The target is a Lacal_2735 family protein from Aquimarina.

Here is its sequence: MMLNWFKHKTELQKLQHSYCKLIKCSYEIALKDREKSEQIRKEADKILLRIRELEDKTKIEDKSSLHIN

And here is the starting minibinder: PSPEQKKVLEKIKRKILRVYKASGGSVEKFRKELKKLLDEILKKNKKLGVTASAYAEVFAEAYPYLSKKLQPVFFEEALEFLEKVKKLE

Predicted structure:
Amino acid sequence: MMLNWFKHKTELQKLQHSYCKLIKCSYEIALKDREKSEQIRKEADKILLRIRELEDKTKIEDKSSLHIN
Amino acid sequence: PSPEQKKVLEKIKRKILRVYKASGGSVEKFRKELKKLLDEILKKNKKLGVTASAYAEVFAEAYPYLSKKLQPVFFEEALEFLEKVKKLE
Repeated sequence: MMLNWFKHKTELQKLQHSYCKLIKCSYEIALKDREKSEQIRKEADKILLRIRELEDKTKIEDKSSLHIN
Repeated sequence: PSPEQKKVLEKIKRKILRVYKASGGSVEKFRKELKKLLDEILKKNKKLGVTASAYAEVFAEAYPYLSKKLQPVFFEEALEFLEKVKKLE
């Protein structure tokens, strides 16, 4: 239970970093190739969906570990 | 970026999000106020000297907090700003 929370939190941090890097990259590439920039942002959107999924899981796991209160 | 530049960049991120929230989802209001904010920042950057790459990172940090409707509006205005910053480098 605590191990699953830690794994999801660590993966969440990695995905957040990757998302930010892709969006930054899309700004830099747009000066040369607007179509490629848009493709990168579409890929970033897929990462955002996984981020939101993991946010929901860590929220549920937080509630589970606090039930005994 | 220097400690002073990081402090300014964090304020800029907060100002972008404040403009976004105040727009209430209006494309026209968001674009208008965002242009005013970015023009003000560009004038100050002549002294501060923040690079386009540093601004792009801050803009990437703000981007996911915006609605899907306003993200493309923000991207276009931010790109125009980055072009102007690069011309001054």

Every structure and every effect on binding described here is a computed prediction, not a measurement.

We begin in the binder's fourth helix with two mutations, Phe75 to Tyr and Glu76 to Trp. The step is predicted to be deleterious, so the starting design remains the incumbent, our best so far. Phe75 nestles among the target's Ser26, Tyr27, Ala30 and Arg41, while Glu76 forms a salt bridge with target Arg34. The variant cannot be placed reliably on the target, and either the added hydroxyl or the exchange of an acid for a bulky ring could be responsible.

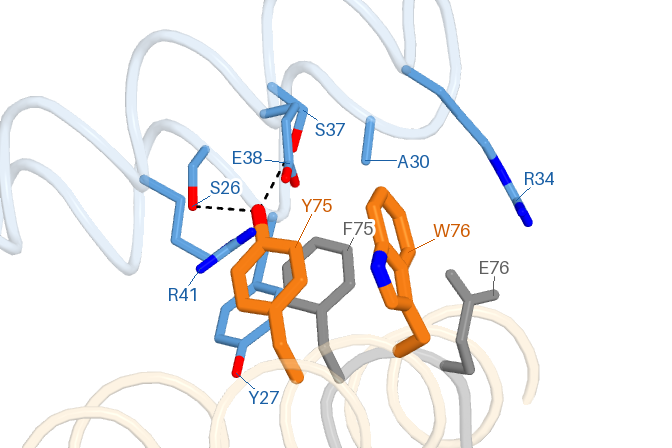
Phe75 to Tyr and Glu76 to Trp near target Tyr27, Arg34 and Arg41, with old side chains gray, new ones orange and target residues blue. In every panel, a dashed line is a polar contact in that particular model; a bond that most other predictions lack is treated as absent in the text.

In the same helix, take Ala78 to Ser. This is predicted to stabilize the complex greatly, and it becomes the incumbent. Alanine rests against target Tyr27; serine keeps that contact and adds a hydrogen bond to it. Gaining a polar bond with so little extra bulk is a likely explanation, though nearby contacts also adjust, with binder Tyr63 reaching target Arg41 and binder Leu79 trading target Leu31 for Tyr27.

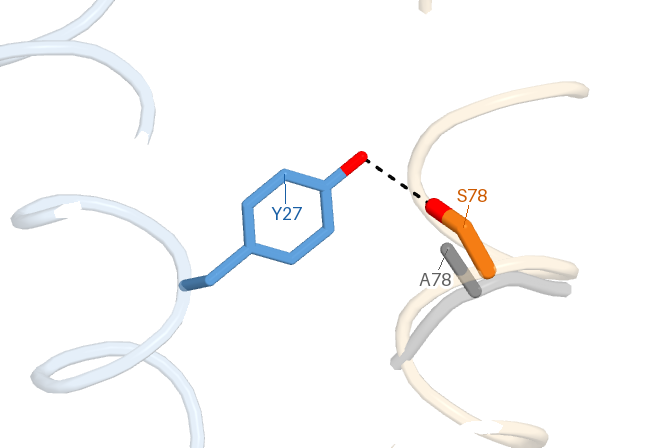
Ala78 to Ser beside target Tyr27.

Over in the third helix, we have Glu57 to Trp, which underperforms badly in silico and is dropped. In the incumbent, the glutamate only grazes target Cys20 and Lys24, whereas tryptophan lies against Lys24. The extra contact does not explain the result, but losing a negative charge near that lysine might.

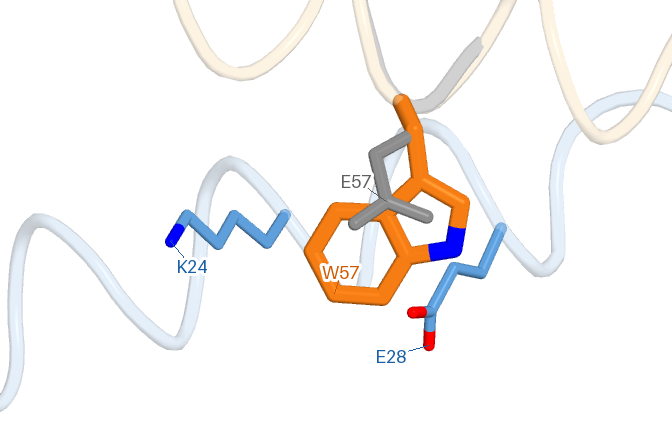
Glu57 to Trp near target Lys24 and Glu28, with the old binder laid onto the new pose.

The next step pairs Ala56 to Phe with Ala60 to Met, and is predicted to be strongly deleterious. Both sit in the third helix, where Ala56 brushes target Lys24 and Tyr27, and Ala60 fits against target Cys20, Ile23 and Lys24. No trustworthy pose emerges with the larger side chains. Plausibly one or both hold the helices apart, and we keep the alanines.

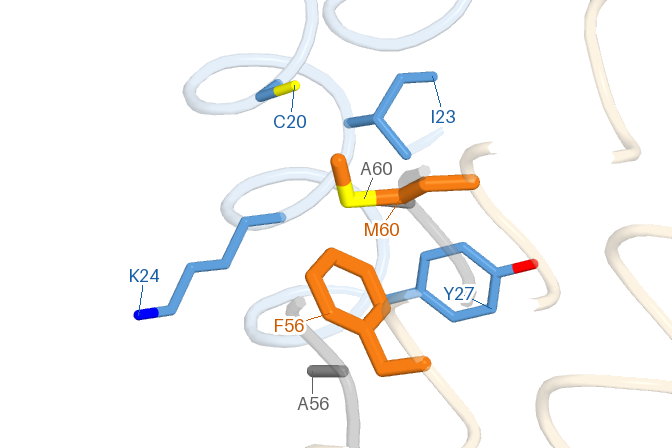
Ala56 to Phe and Ala60 to Met, with target Cys20, Ile23, Lys24 and Tyr27.

Now consider Phe59 to Ile together with Phe75 to Gln. The pair is predicted to destabilize the complex severely, and the incumbent stands. These two rings approach target Tyr27 from the binder's third and fourth helices, and without them the binding geometry is uncertain. Lost aromatic packing is a reasonable guess, although this step cannot divide the blame.

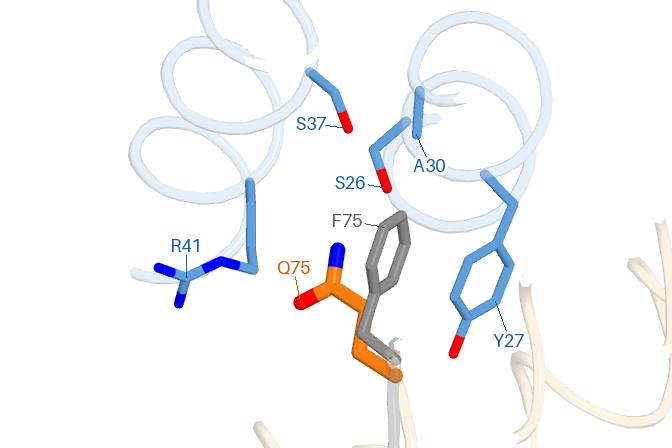
Phe75 to Gln among target Ser26, Tyr27, Ala30 and Arg41.

What about Phe75 to Gly, alone? It falls far below the incumbent in silico. Glycine leaves no side chain to cover target Ser26, Tyr27, Ala30 and Arg41, and again there is no dependable pose to inspect. Its flexibility may also weaken the binder's fourth helix.

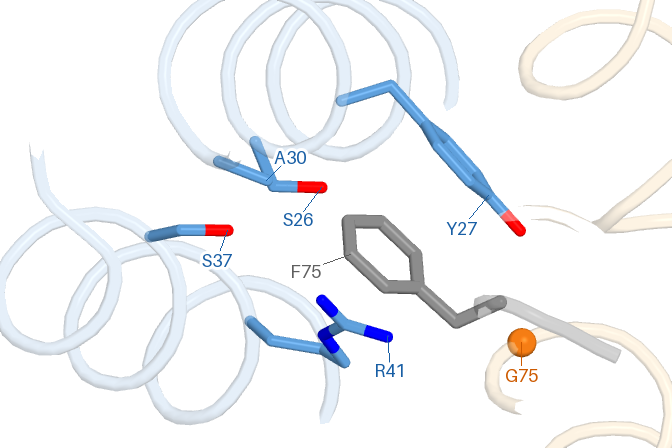
Phe75 to Gly, facing target Ser26, Tyr27, Ala30 and Arg41.

Back in the third helix, Ser53 to Asp is predicted to be neutral, so serine stays. Its hydrogen bond to target Lys24 becomes a salt bridge in the variant, but the new negative charge also lands close to target Glu28. Attraction and repulsion may roughly cancel.

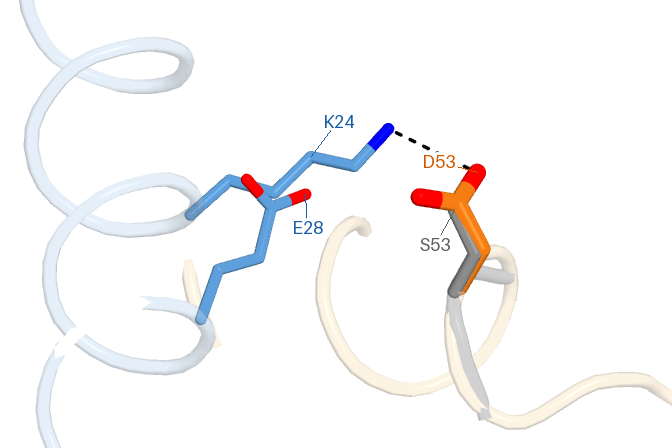
Ser53 to Asp with target Lys24 and Glu28.

Next comes Phe75 to Gln by itself. The mutation is predicted to be highly deleterious and is set aside. Glutamine only skims target Ser26, Tyr27 and Arg41, where the ring sat snugly. The binder shifts, losing the hydrogen bond from its Ser53 to target Lys24 and the salt bridge from its Glu76 to target Arg34. A flexible polar side chain seems a poor substitute here, even with binder Phe59 intact.

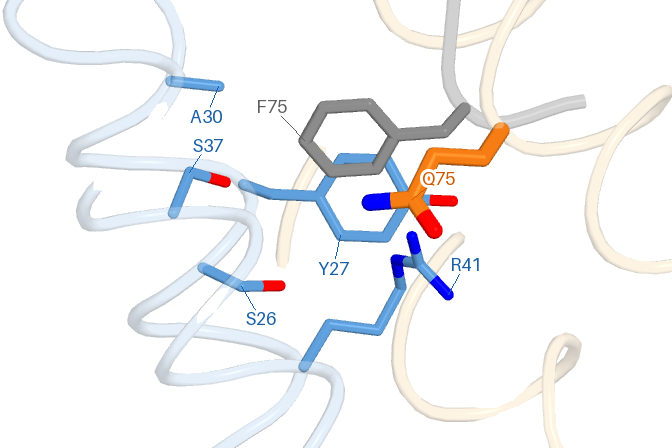
Phe75 to Gln, shown with target Ser26, Tyr27, Ala30 and Arg41.

We then combine Glu57 to Arg and Phe59 to Tyr, and the variant underperforms the incumbent in silico. Arginine finds no lasting partner, while tyrosine meets target Tyr27 as phenylalanine did. Binder Ser53 loses its bond to target Lys24, and binder Ala60 parts from target Cys20. A positive charge near that lysine could be unfavorable, but so could the new hydroxyl.

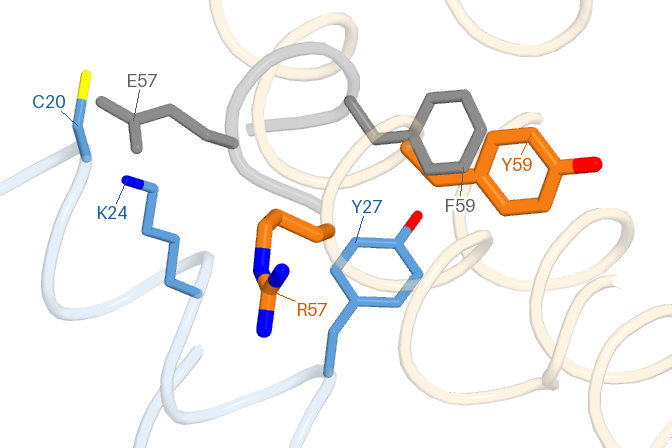
Glu57 to Arg and Phe59 to Tyr near target Cys20, Lys24 and Tyr27.

The following step joins Leu66 to Met, in the loop between the third and fourth helices, with Phe75 to Leu. It is predicted to be beneficial, and both mutations enter the incumbent. Methionine makes glancing contact with target Asn69, where leucine had no steady partner. Leu75 holds on to target Tyr27 and Arg41 but gives up Ser26 and Ala30. The pose shifts, bringing binder Ala60 and Tyr63 against target Tyr27, and binder Leu82 against target Leu31. That rearrangement may account for the gain, which we cannot assign to either mutation alone.

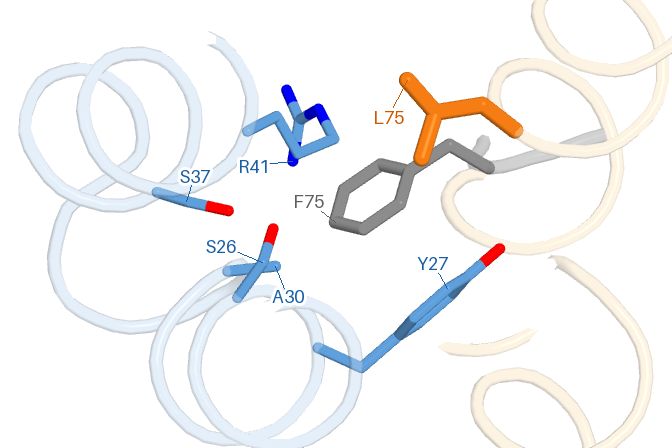
Phe75 to Leu beside target Ser26, Tyr27, Ala30 and Arg41.

On this background we try Phe59 to Tyr alone. It is predicted to destabilize the complex sharply, so phenylalanine remains. Either ring contacts target Tyr27, but with tyrosine the binder's Tyr63 leaves that residue, its Leu82 leaves target Leu31, and its Glu83 loses a salt bridge to target Arg34. Perhaps the hydroxyl cannot be accommodated without disturbing the wider interface.

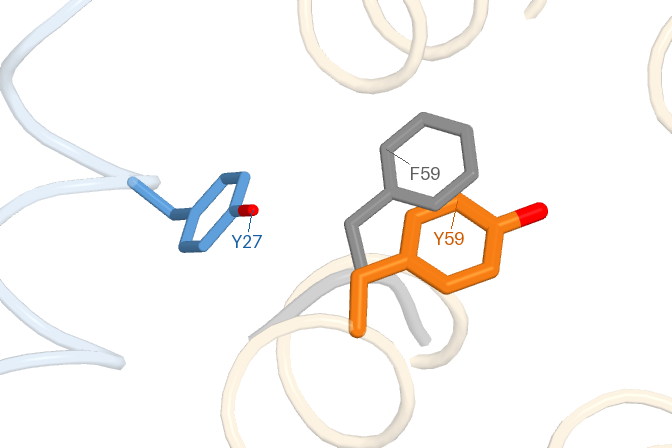
Phe59 to Tyr next to target Tyr27.

At the end of the third helix come Pro64 to Leu and Tyr65 to Lys. Together they outperform the incumbent in silico, and both are carried forward. Proline touches target Tyr19 and Cys20; leucine extends that patch to Gln16 and Ile51 and makes a backbone hydrogen bond with target Arg52. Lys65 has no stable contact, giving up the tyrosine's hold on the target's Leu66 and Asn69. As the binder resettles, its Glu57 forms a salt bridge with target Lys24 and its Ser53 bonds to target Glu28. The broader hydrophobic patch is an appealing explanation, but neither mutation is tested separately.

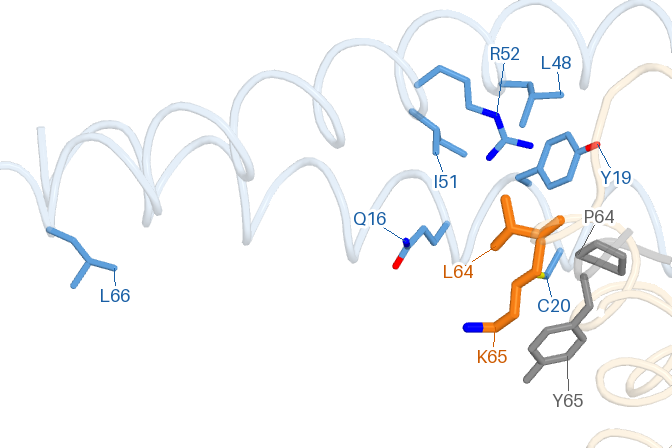
Pro64 to Leu and Tyr65 to Lys, with target Gln16, Tyr19, Cys20, Ile51, Arg52 and Leu66.

Staying in that helix, take Ser53 to Tyr with Tyr63 to Ile. The predicted effect is strongly deleterious, and neither is kept. In the incumbent, Ser53 bonds to target Glu28 and Tyr63 lies across target Tyr19 and Ile23. The variant has no reliable placement, so we can only suspect too much bulk at the first site, too little reach at the second, or both.

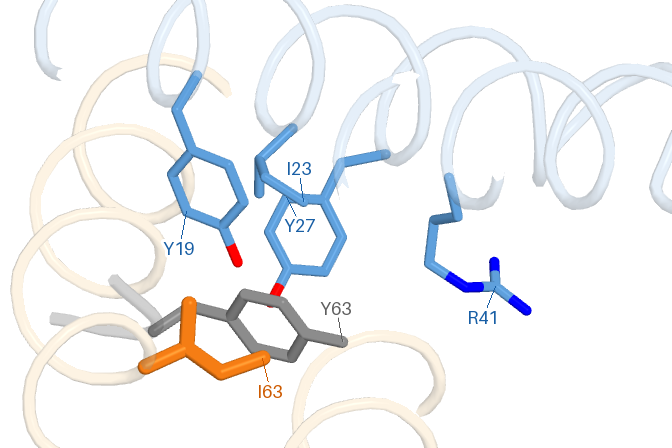
Tyr63 to Ile near target Tyr19, Ile23, Tyr27 and Arg41.

How does Ser53 to Glu fare? It underperforms the incumbent by a wide margin in silico. The hydrogen bond to target Glu28 disappears, and glutamate finds no steady replacement. Farther along the helix, contacts reshuffle, with binder Ala60 slipping off target Cys20 and binder Leu64 off target Gln16. Repulsion from Glu28 would fit both this result and the earlier failure of aspartate to help.

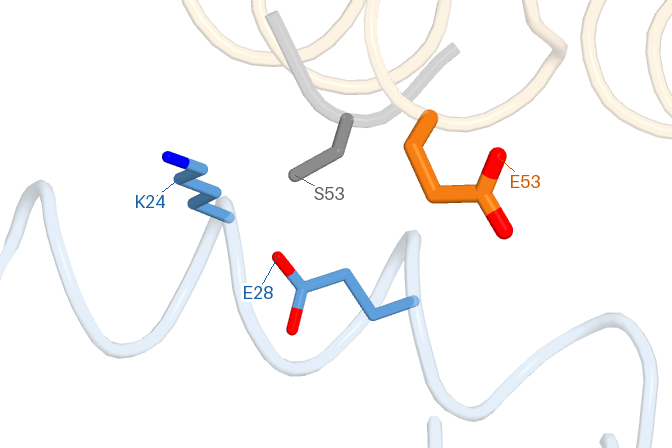
Ser53 to Glu with target Lys24 and Glu28.

Now we make Leu75 to Phe, restoring the starting residue. This is predicted to stabilize the complex and gives us a new incumbent. The ring retains target Tyr27 and Arg41 and recovers Ser26 and Ala30. Meanwhile, binder Leu79 reaches target Arg34, and binder Ser53 switches from target Glu28 to Lys24. Leucine is evidently tolerated, but in this direct comparison the broader, flat side chain seems to fill the site better.

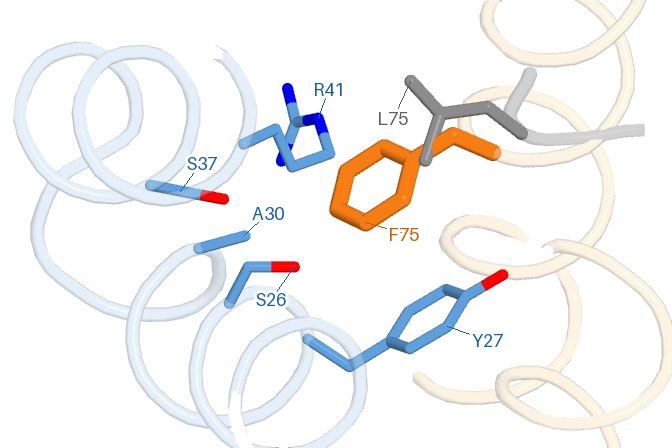
Leu75 to Phe among target Ser26, Tyr27, Ala30 and Arg41.

At the same position, Phe75 to Asp is predicted to be severely deleterious, and the ring stays. Aspartate does find partners, with a hydrogen bond to target Tyr27 and a salt bridge to target Arg41. Yet the ring's packing is gone, and binder Leu64 and Met66 lose their backbone hydrogen bonds with target Arg52. Polar bonds apparently cannot repay the lost nonpolar surface and the cost of drawing a charge out of water.

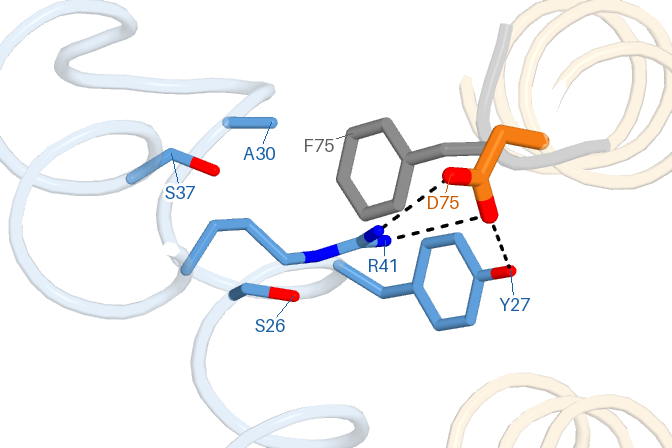
Phe75 to Asp, facing target Ser26, Tyr27, Ala30 and Arg41.

Another step couples Ser53 to Asp with Lys68 to Tyr, in the loop. This variant underperforms in silico and is not retained. Tyrosine settles against target Leu48, where lysine only brushed Asp45 and Leu48. However, aspartate loses serine's bond to target Lys24 without forming a salt bridge this time, and binder Glu57 also lets go of that lysine. Those losses may outweigh the new loop contact.

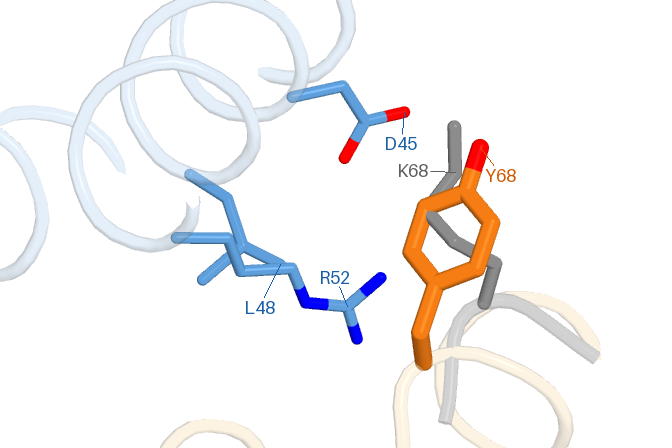
Lys68 to Tyr near target Asp45, Leu48 and Arg52.

Consider, in the third helix, Glu57 to Asn with Ala60 to Thr. The combination is predicted to destabilize the complex greatly, leaving the incumbent in place. Asparagine still touches target Lys24, but offers a hydrogen bond in place of a salt bridge. Threonine keeps alanine's contacts with target Cys20 and Ile23 while losing Lys24, and binder Ser53 loses that lysine too. Weaker charge pairing and a branched side chain in a tight space are both plausible causes.

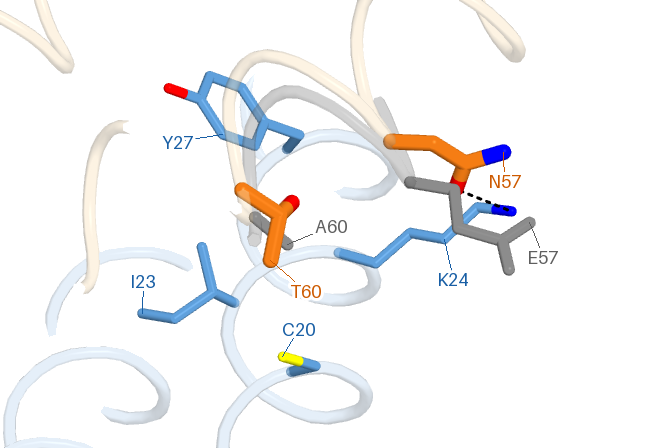
Glu57 to Asn and Ala60 to Thr, with target Cys20, Ile23, Lys24 and Tyr27.

The best design in the series therefore carries Pro64 to Leu, Tyr65 to Lys, Leu66 to Met and Ala78 to Ser. It far outperforms the starting design in silico, and its interface is predicted with confidence.

Here is its sequence: PSPEQKKVLEKIKRKILRVYKASGGSVEKFRKELKKLLDEILKKNKKLGVTASAYAEVFAEAYLKMSKKLQPVFFEESLEFLEKVKKLE

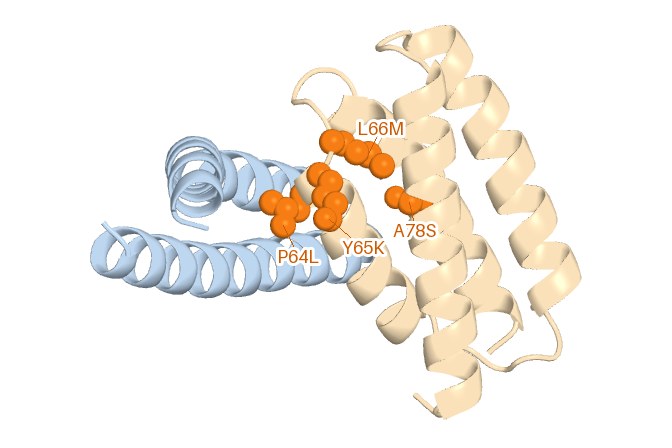
The whole final complex, with the target pale blue, the binder pale orange and side chains that differ from the start as orange spheres.

So what does this target want from a binder? The predictions favor surrounding its Tyr27 with the binder's third and fourth helices. That means phenylalanine at binder positions 59 and 75, and a small hydrogen-bonding serine at 78, the clearest gain from a single mutation. Leucine is workable at 75, but glycine, glutamine and aspartate there are best avoided, as is tyrosine at 59.

Around target Lys24, the predictions favor serine at binder position 53 and glutamate at 57. An acid at 53 brings no advantage and can cost a great deal, perhaps because target Glu28 is so close, and tryptophan at 57 fares poorly. Paired mutations suggest, less firmly, keeping binder positions 56 and 60 small, retaining tyrosine at 63, and placing leucine at 64 against target Tyr19, Cys20 and Ile51. Overall, the modelled preference is for closely fitted nonpolar surfaces, with polar bonds added where they leave that fit intact.